Side-chain swaps in a minibinder for a fimbrial adhesion domain

The target, a fimbrial-type adhesion domain-containing protein from Gammaproteobacteria: MRKFNKLLIVFFAMLLNSWHVALAENTEIKAVITDDVGCEIRIPNSLQFTPMRTSDFQGAVTTHQIKPLKAQFICVDKTGNLTPKITLQGNTPYNESTIFLDGTPNSTGFMLRLSDGTPLSLSDFYDTSKAFKRGEQIALTPLTKENYHQTEETFLVGLVGPVDGEAIPGEFSASLTFNLIFQ

The starting binder, 70 residues long: QSSSKSSSYTIKLYSYLANDDPEDFKMAMAKELARLAAEGDDAQFDDNDEYYENEDAEEEALEALRELLQ

Modelled complex:
Amino acid sequence: MRKFNKLLIVFFAMLLNSWHVALAENTEIKAVITDDVGCEIRIPNSLQFTPMRTSDFQGAVTTHQIKPLKAQFICVDKTGNLTPKITLQGNTPYNESTIFLDGTPNSTGFMLRLSDGTPLSLSDFYDTSKAFKRGEQIALTPLTKENYHQTEETFLVGLVGPVDGEAIPGEFSASLTFNLIFQ
Amino acid sequence: QSSSKSSSYTIKLYSYLANDDPEDFKMAMAKELARLAAEGDDAQFDDNDEYYENEDAEEEALEALRELLQ
């Protein structure tokens, strides 16, 4: 029994490797499958915000953190005449379609805006009139002959609140789906 | 002809809500940093964080991570 610690360590390492392999598959899979004018979008699988305290969600609703989200578009349209559009899908459990959260309301949420390249303060970021709504079709920068094969859009993602519901300790998240469309 | 469904991509935005106890917050930060390291998600977008104002929390998380690894 005294010499079997190595066996336990190996078993533990195998479990960790299984976990890592499953997680890594999401980051490794980058399929470029276009056979005409299609485009590929490259964005991270996840965007982690720093932890918040329940006491941070008091008073009037505001922005607590802002992180950029850079999306790269790689297209095969040599003409450069297409305007890419996206639709944004996700859960909006509040009576506010610009604030995303999975699961039950917990005062927290995520808001998405297009960056124009200028800095925004936390207080100026919270603007439901400029934030993307669930299901909204968003026109991006038109492709040109110089950038049609690769272009970049920057979104700003804000962690916002308090919105509604009780701020209960635990993980909170929102899964957003970007659908890329050309017209 | 272009495919009308050529690209659909999902991103998970996430954080953790901790109570006010400084030790719980330190542990929450360490857990998130360990999770990030395990996924290998560098993002590179963090270098453009002129809109990011929560640097003290990241420093606390790095300290907590070092404590856990010792």

The binder lays a strand, roughly S7 to L17, between two stretches of the target, N45 to M52 and G170 to L180, and pairs with both through backbone hydrogen bonds. Two binder helices follow, the first passing over target P51. Nothing here has been made or tested, and all structures and outcomes are computed. Each variant is compared with the parent sequence, meaning the best design up to that point.

Binder S15, in the strand, touches target F49 and F172 and hydrogen-bonds to the backbone of F49 and T50. Is S15Y beneficial, detrimental or neutral? It is predicted to be neutral, and serine stays. The tyrosine reaches further, to target M52, F57, F110 and L159, and hydrogen-bonds to N106 and T108. The lost serine bonds, or the cost of fitting a large ring, may cancel those gains.

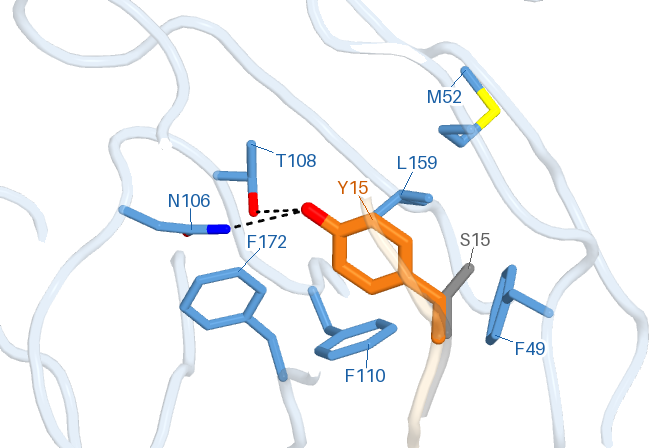
S15Y, with the old side chain in gray, the new one in orange and target residues, including F49, F110 and F172, in blue. Dashes in these pictures mark polar contacts in a single prediction; the description keeps to bonds found in a majority of the models.

Binder D49, in the second helix, has no lasting contact with the target. Does D49L weaken or strengthen the association? It strengthens it in the prediction, and the variant becomes the parent sequence. The leucine makes no lasting contact either, but the binder shifts. Its Q44 now hydrogen-bonds to target K67, and its N48 and Y51 engage target T50, while binder D20 loses a bond to target S55. The benefit seems indirect, perhaps arising from how the helix settles.

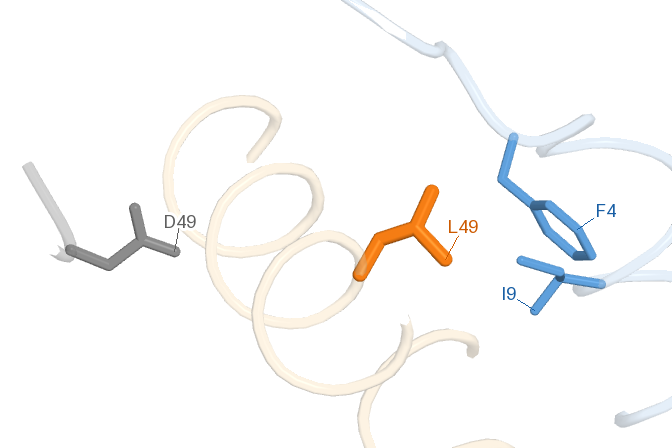
D49L, with the old binder laid onto the new pose and target F4 and I9 shown.

Binder S8, early in the strand, hydrogen-bonds to target N179, and R35, in the first helix, rests against target L23 and Q48. Would S8V/R35Q make the binder better? Probably not; it looks worse. Valine has no hydroxyl to offer N179, and the shorter glutamine only grazes Q48. The helix bonds to target K67 and T50 also disappear. Either swap could be responsible.

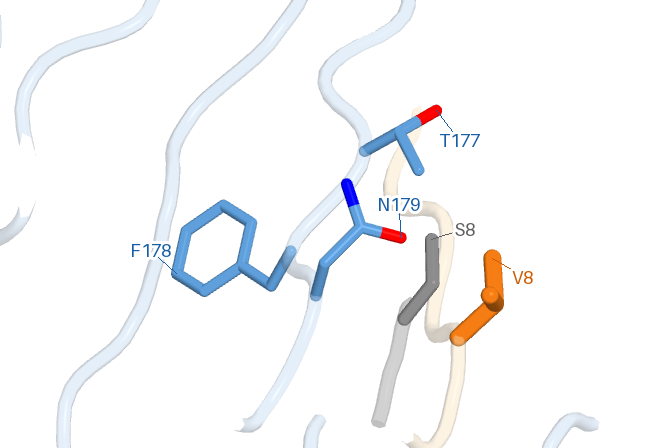
S8V beside target T177, F178 and N179.

Binder Y16 lies against target G170 and E171, with its backbone bonded to M52. What does Y16D do to affinity for the target? It lowers the predicted affinity. The backbone bond survives, but a negative charge now sits close to target E171. Repulsion and the loss of the ring's broad surface are the likely causes.

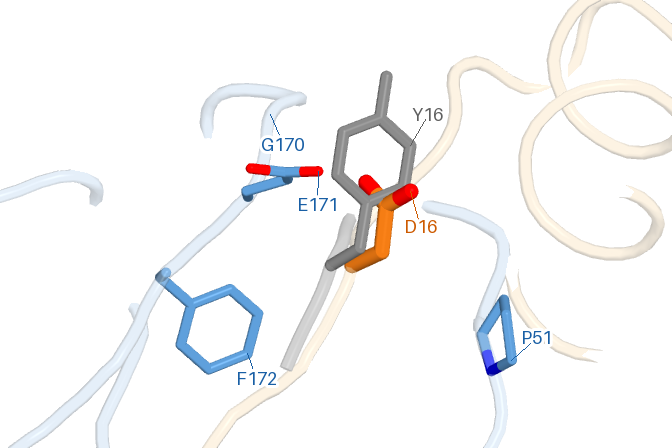
Y16D among target P51, G170, E171 and F172.

Binder D20, in the loop after the strand, has no persistent target contact in the parent sequence. Can I make D20S without losing binding? Yes, predicted binding holds about steady, though the swap is not kept. Serine finds no partner either, which suggests that this loop position contributes little.

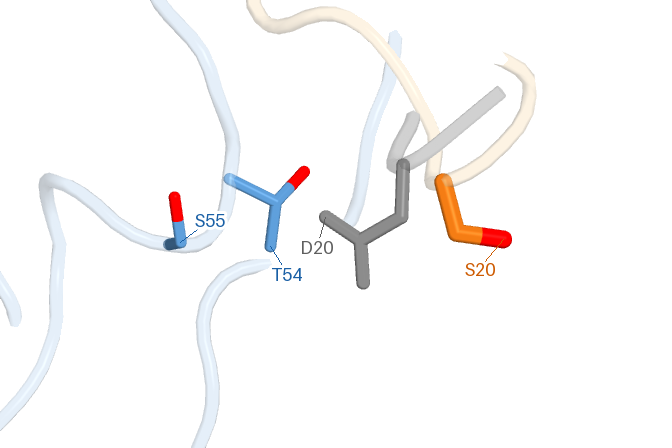
D20S near target T54 and S55.

Binder L49 stays clear of the target. Is L49F best called beneficial, detrimental or neutral? Detrimental, by the prediction. The phenylalanine reaches target I66, but the binder moves, and its Q44, N48 and Y51 lose their contacts with target K67 and T50. The bulkier ring may disturb the helix placement that came with leucine.

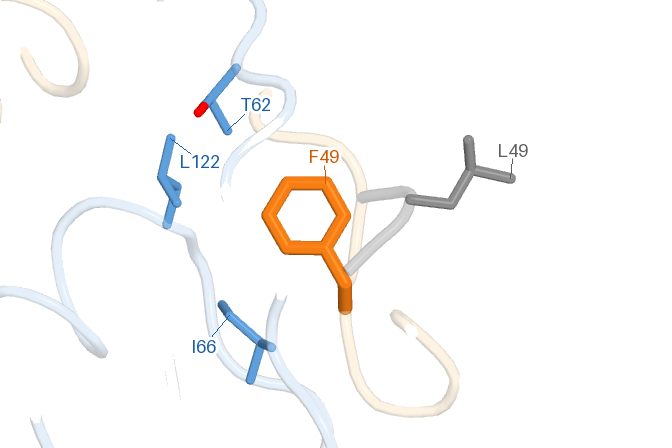
L49F, with the old binder laid onto the new pose and target T62, I66 and L122 shown.

Binder L13 points from the strand into a hydrophobic pocket of target L47, F110, V157 and L176, while R35 meets target L23 and Q48. Does L13M/R35L weaken or strengthen the association? It is predicted to weaken it. Methionine trades L47 for L112 in the pocket, and the leucine at 35 loses touch with the target. Both variants that replace R35 fare worse, hinting that its long side chain is useful, but neither isolates it.

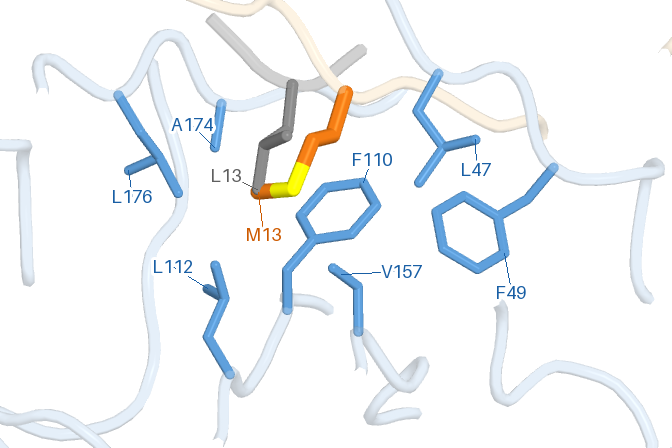
L13M in the pocket of target L47, F110, L112, V157 and L176.

Binder S15 touches target F49 and F172, and F25, in the first helix, lies against target M52 and R53. Would S15L/F25V improve the binder? Probably not; the model makes it worse. The leucine contacts target F110 and L159 instead, and the small valine hardly reaches R53. The binder shifts, losing its bonds to target K67 and T50 and bringing its R35 near the like-charged K67, although its K31 gains a salt bridge to target E171. The missing ring at 25 is a plausible cause, but the two swaps cannot be separated.

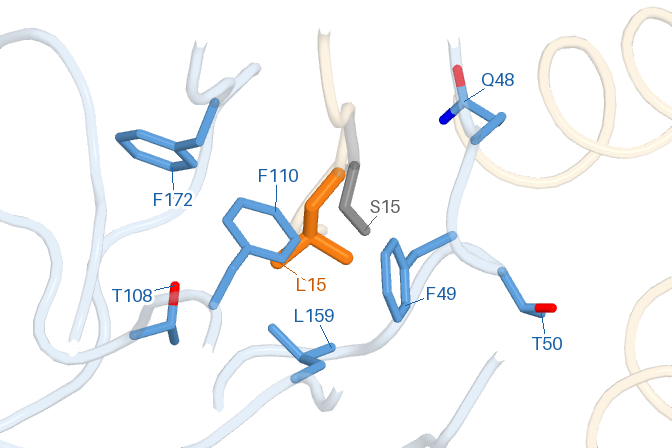
S15L with target F49, F110, L159 and F172.

Binder L49 has no direct hold on the target. What does L49R do to affinity? The computed affinity falls. Arginine makes no lasting contact, the pose shifts, and binder N48 loses its hydrogen bond to target T50. Of the four residues tried at 49, only leucine comes with that bond, so this position may act through the seating of the helix.

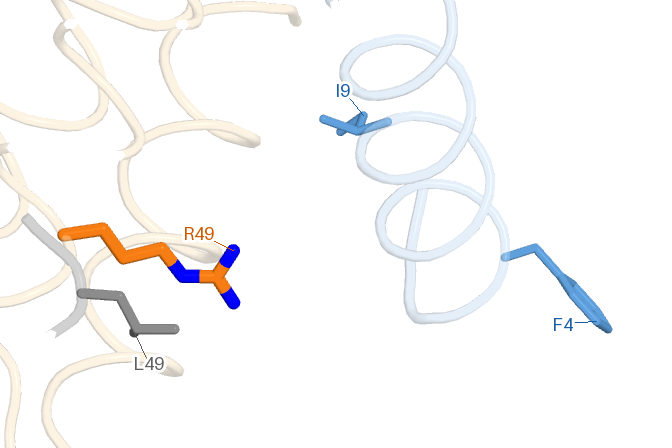
L49R, with target F4 and I9 shown.

Binder I11, in the strand, sits among target P44, N45, S46, L69 and F178. Can I use I11Y without giving up binding? Yes, binding is expected to stay about level, and the parent sequence is unchanged. Tyrosine keeps those neighbors and adds target I43 and L47, while binder Y14 and E32 lose contact with target Q48. The site appears to have room for a ring without rewarding it.

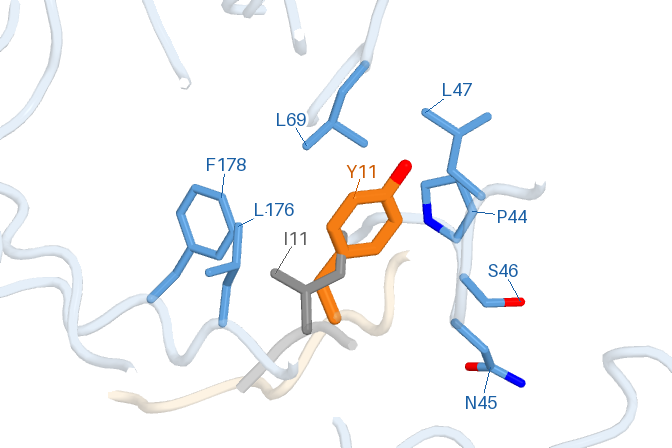
I11Y among target P44, N45, S46, L47, L69 and F178.

Binder I11 occupies that site beside target L69 and F178, and S15 touches target F49 and F172. Is I11L/S15G beneficial, detrimental or neutral? It is strongly beneficial in the prediction, and both swaps enter the parent sequence. Leucine keeps the isoleucine's neighbors except P44, and glycine retains just the backbone bond to F172. Along the strand, binder K12, Y16 and L17 gain contact with target S175, P51 and T108 respectively, while binder T10 loses its bond to target T177. The strand may seat more comfortably, but the contacts do not explain so large a gain, and neither swap can take the credit alone.

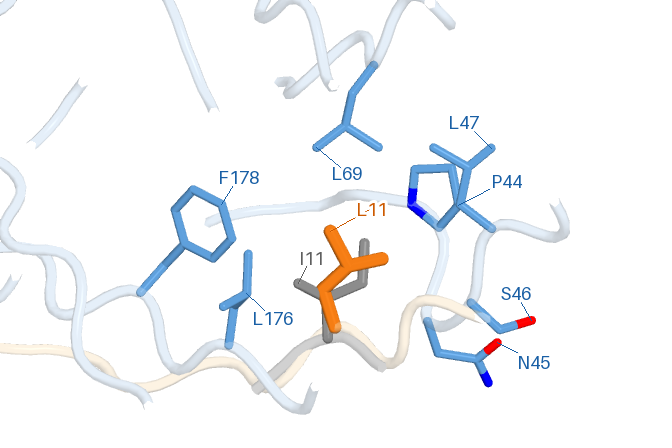
I11L with target N45, S46, L69 and F178.

Binder Y14 covers target S46, Q48 and S173, and Y16 covers target P51, G170 and E171. Does Y14L/Y16D weaken or strengthen the association? It weakens it greatly in the model. The backbone bonds of both positions persist, but the leucine side chain reaches only Q48, and the aspartate again lies close to E171. Y16D was already unfavorable in an earlier parent sequence. Removing a second ring may deepen the loss, though Y14L is never tried alone.

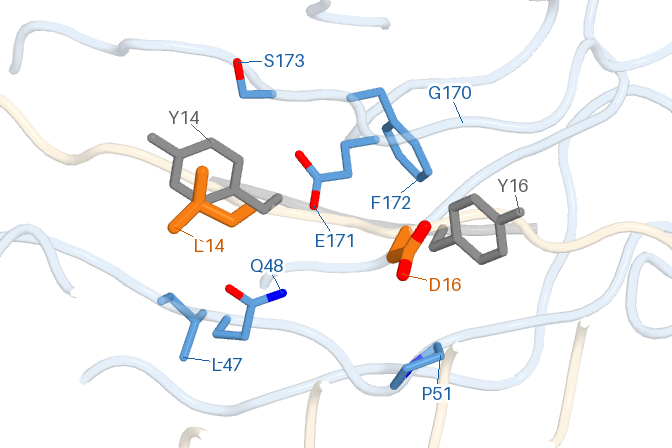
Y14L/Y16D, with the old binder laid onto the new pose and target Q48, P51, E171 and S173 shown.

Binder E55, in the second helix, forms a salt bridge with target R53 but also lies near the like-charged D56. Would E55Y make the binder better? Probably not; it looks about the same and is not adopted. Tyrosine rests against R53. Giving up an attraction and a repulsion together may leave little net change.

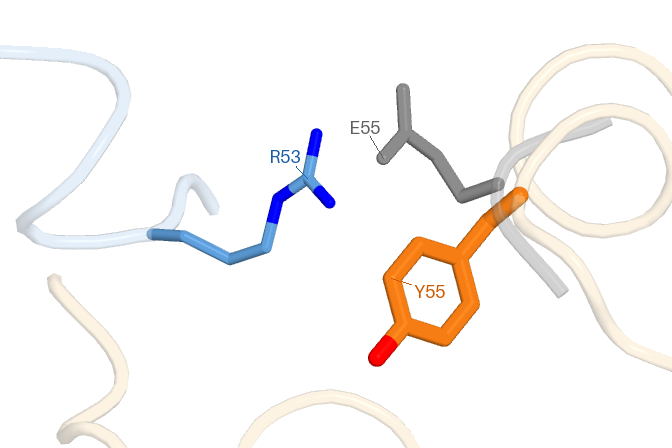
E55Y next to target R53.

Binder L13 fills the pocket formed by target L47, F110, V157 and L176. What does L13I do to affinity? It leaves the predicted affinity roughly unchanged, so leucine remains. Isoleucine keeps F110 and L176 and touches F49 in place of L47 and V157. The pocket seems to accept either branched hydrophobic shape.

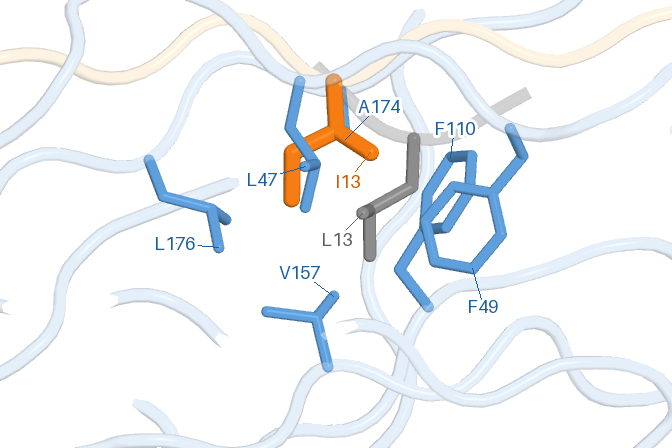
L13I with target L47, F49, F110, V157 and L176.

Binder M29, in the first helix, lies across target T50 and P51. Can I make M29L without losing binding? No, predicted binding drops sharply. Leucine only brushes P51. Binder N48 and Y51 also stop resting against target T50, and binder A18 loses a backbone bond to target T54. Methionine's longer, unbranched chain probably reaches a surface that leucine cannot, and may steady the contacts around it.

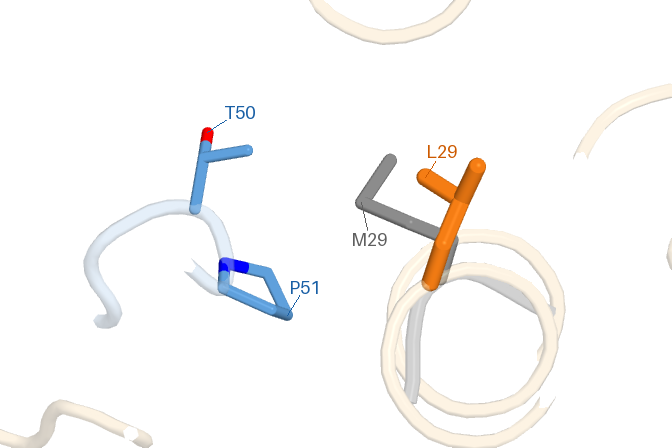
M29L beside target T50 and P51.

The best design overall carries I11L, S15G and D49L. It is predicted to be far better than the start, and its interface is modelled with confidence.

Its sequence: QSSSKSSSYTLKLYGYLANDDPEDFKMAMAKELARLAAEGDDAQFDDNLEYYENEDAEEEALEALRELLQ

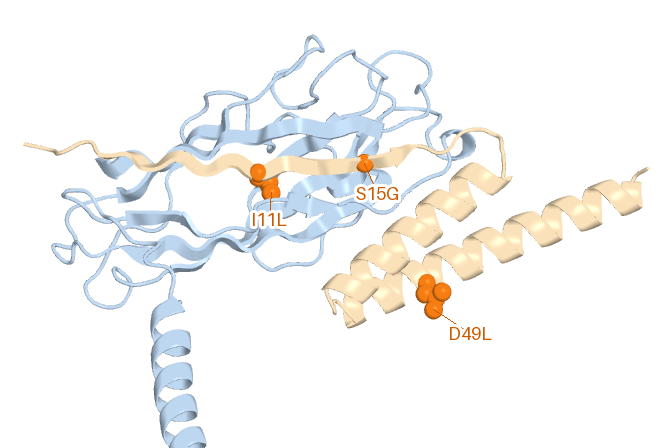
The final complex, with the target in pale blue, the binder in pale orange and the side chains that differ from the start as orange spheres.

What does this target want from a binder? The predictions favor a strand whose backbone pairs with both sides of the target's groove, with hydrophobic side chains at binder positions 11, 13 and 17. Leucine at 11 does best in combination with glycine at 15, and either leucine or isoleucine serves at 13. Larger residues at 11 and 15 add contacts without a predicted gain. The tyrosines at 14 and 16 look worth keeping, and an acidic residue at 16, beside target E171, is one to avoid.

In the helices, the predictions favor methionine over leucine at binder position 29, against target T50 and P51. They also favor leucine over aspartate, phenylalanine or arginine at 49, even though it makes no lasting contact with the target. Binder S8, F25 and R35 are safer retained, although the evidence for each comes only from paired swaps. Positions 20 and 55 tolerate the changes tried there.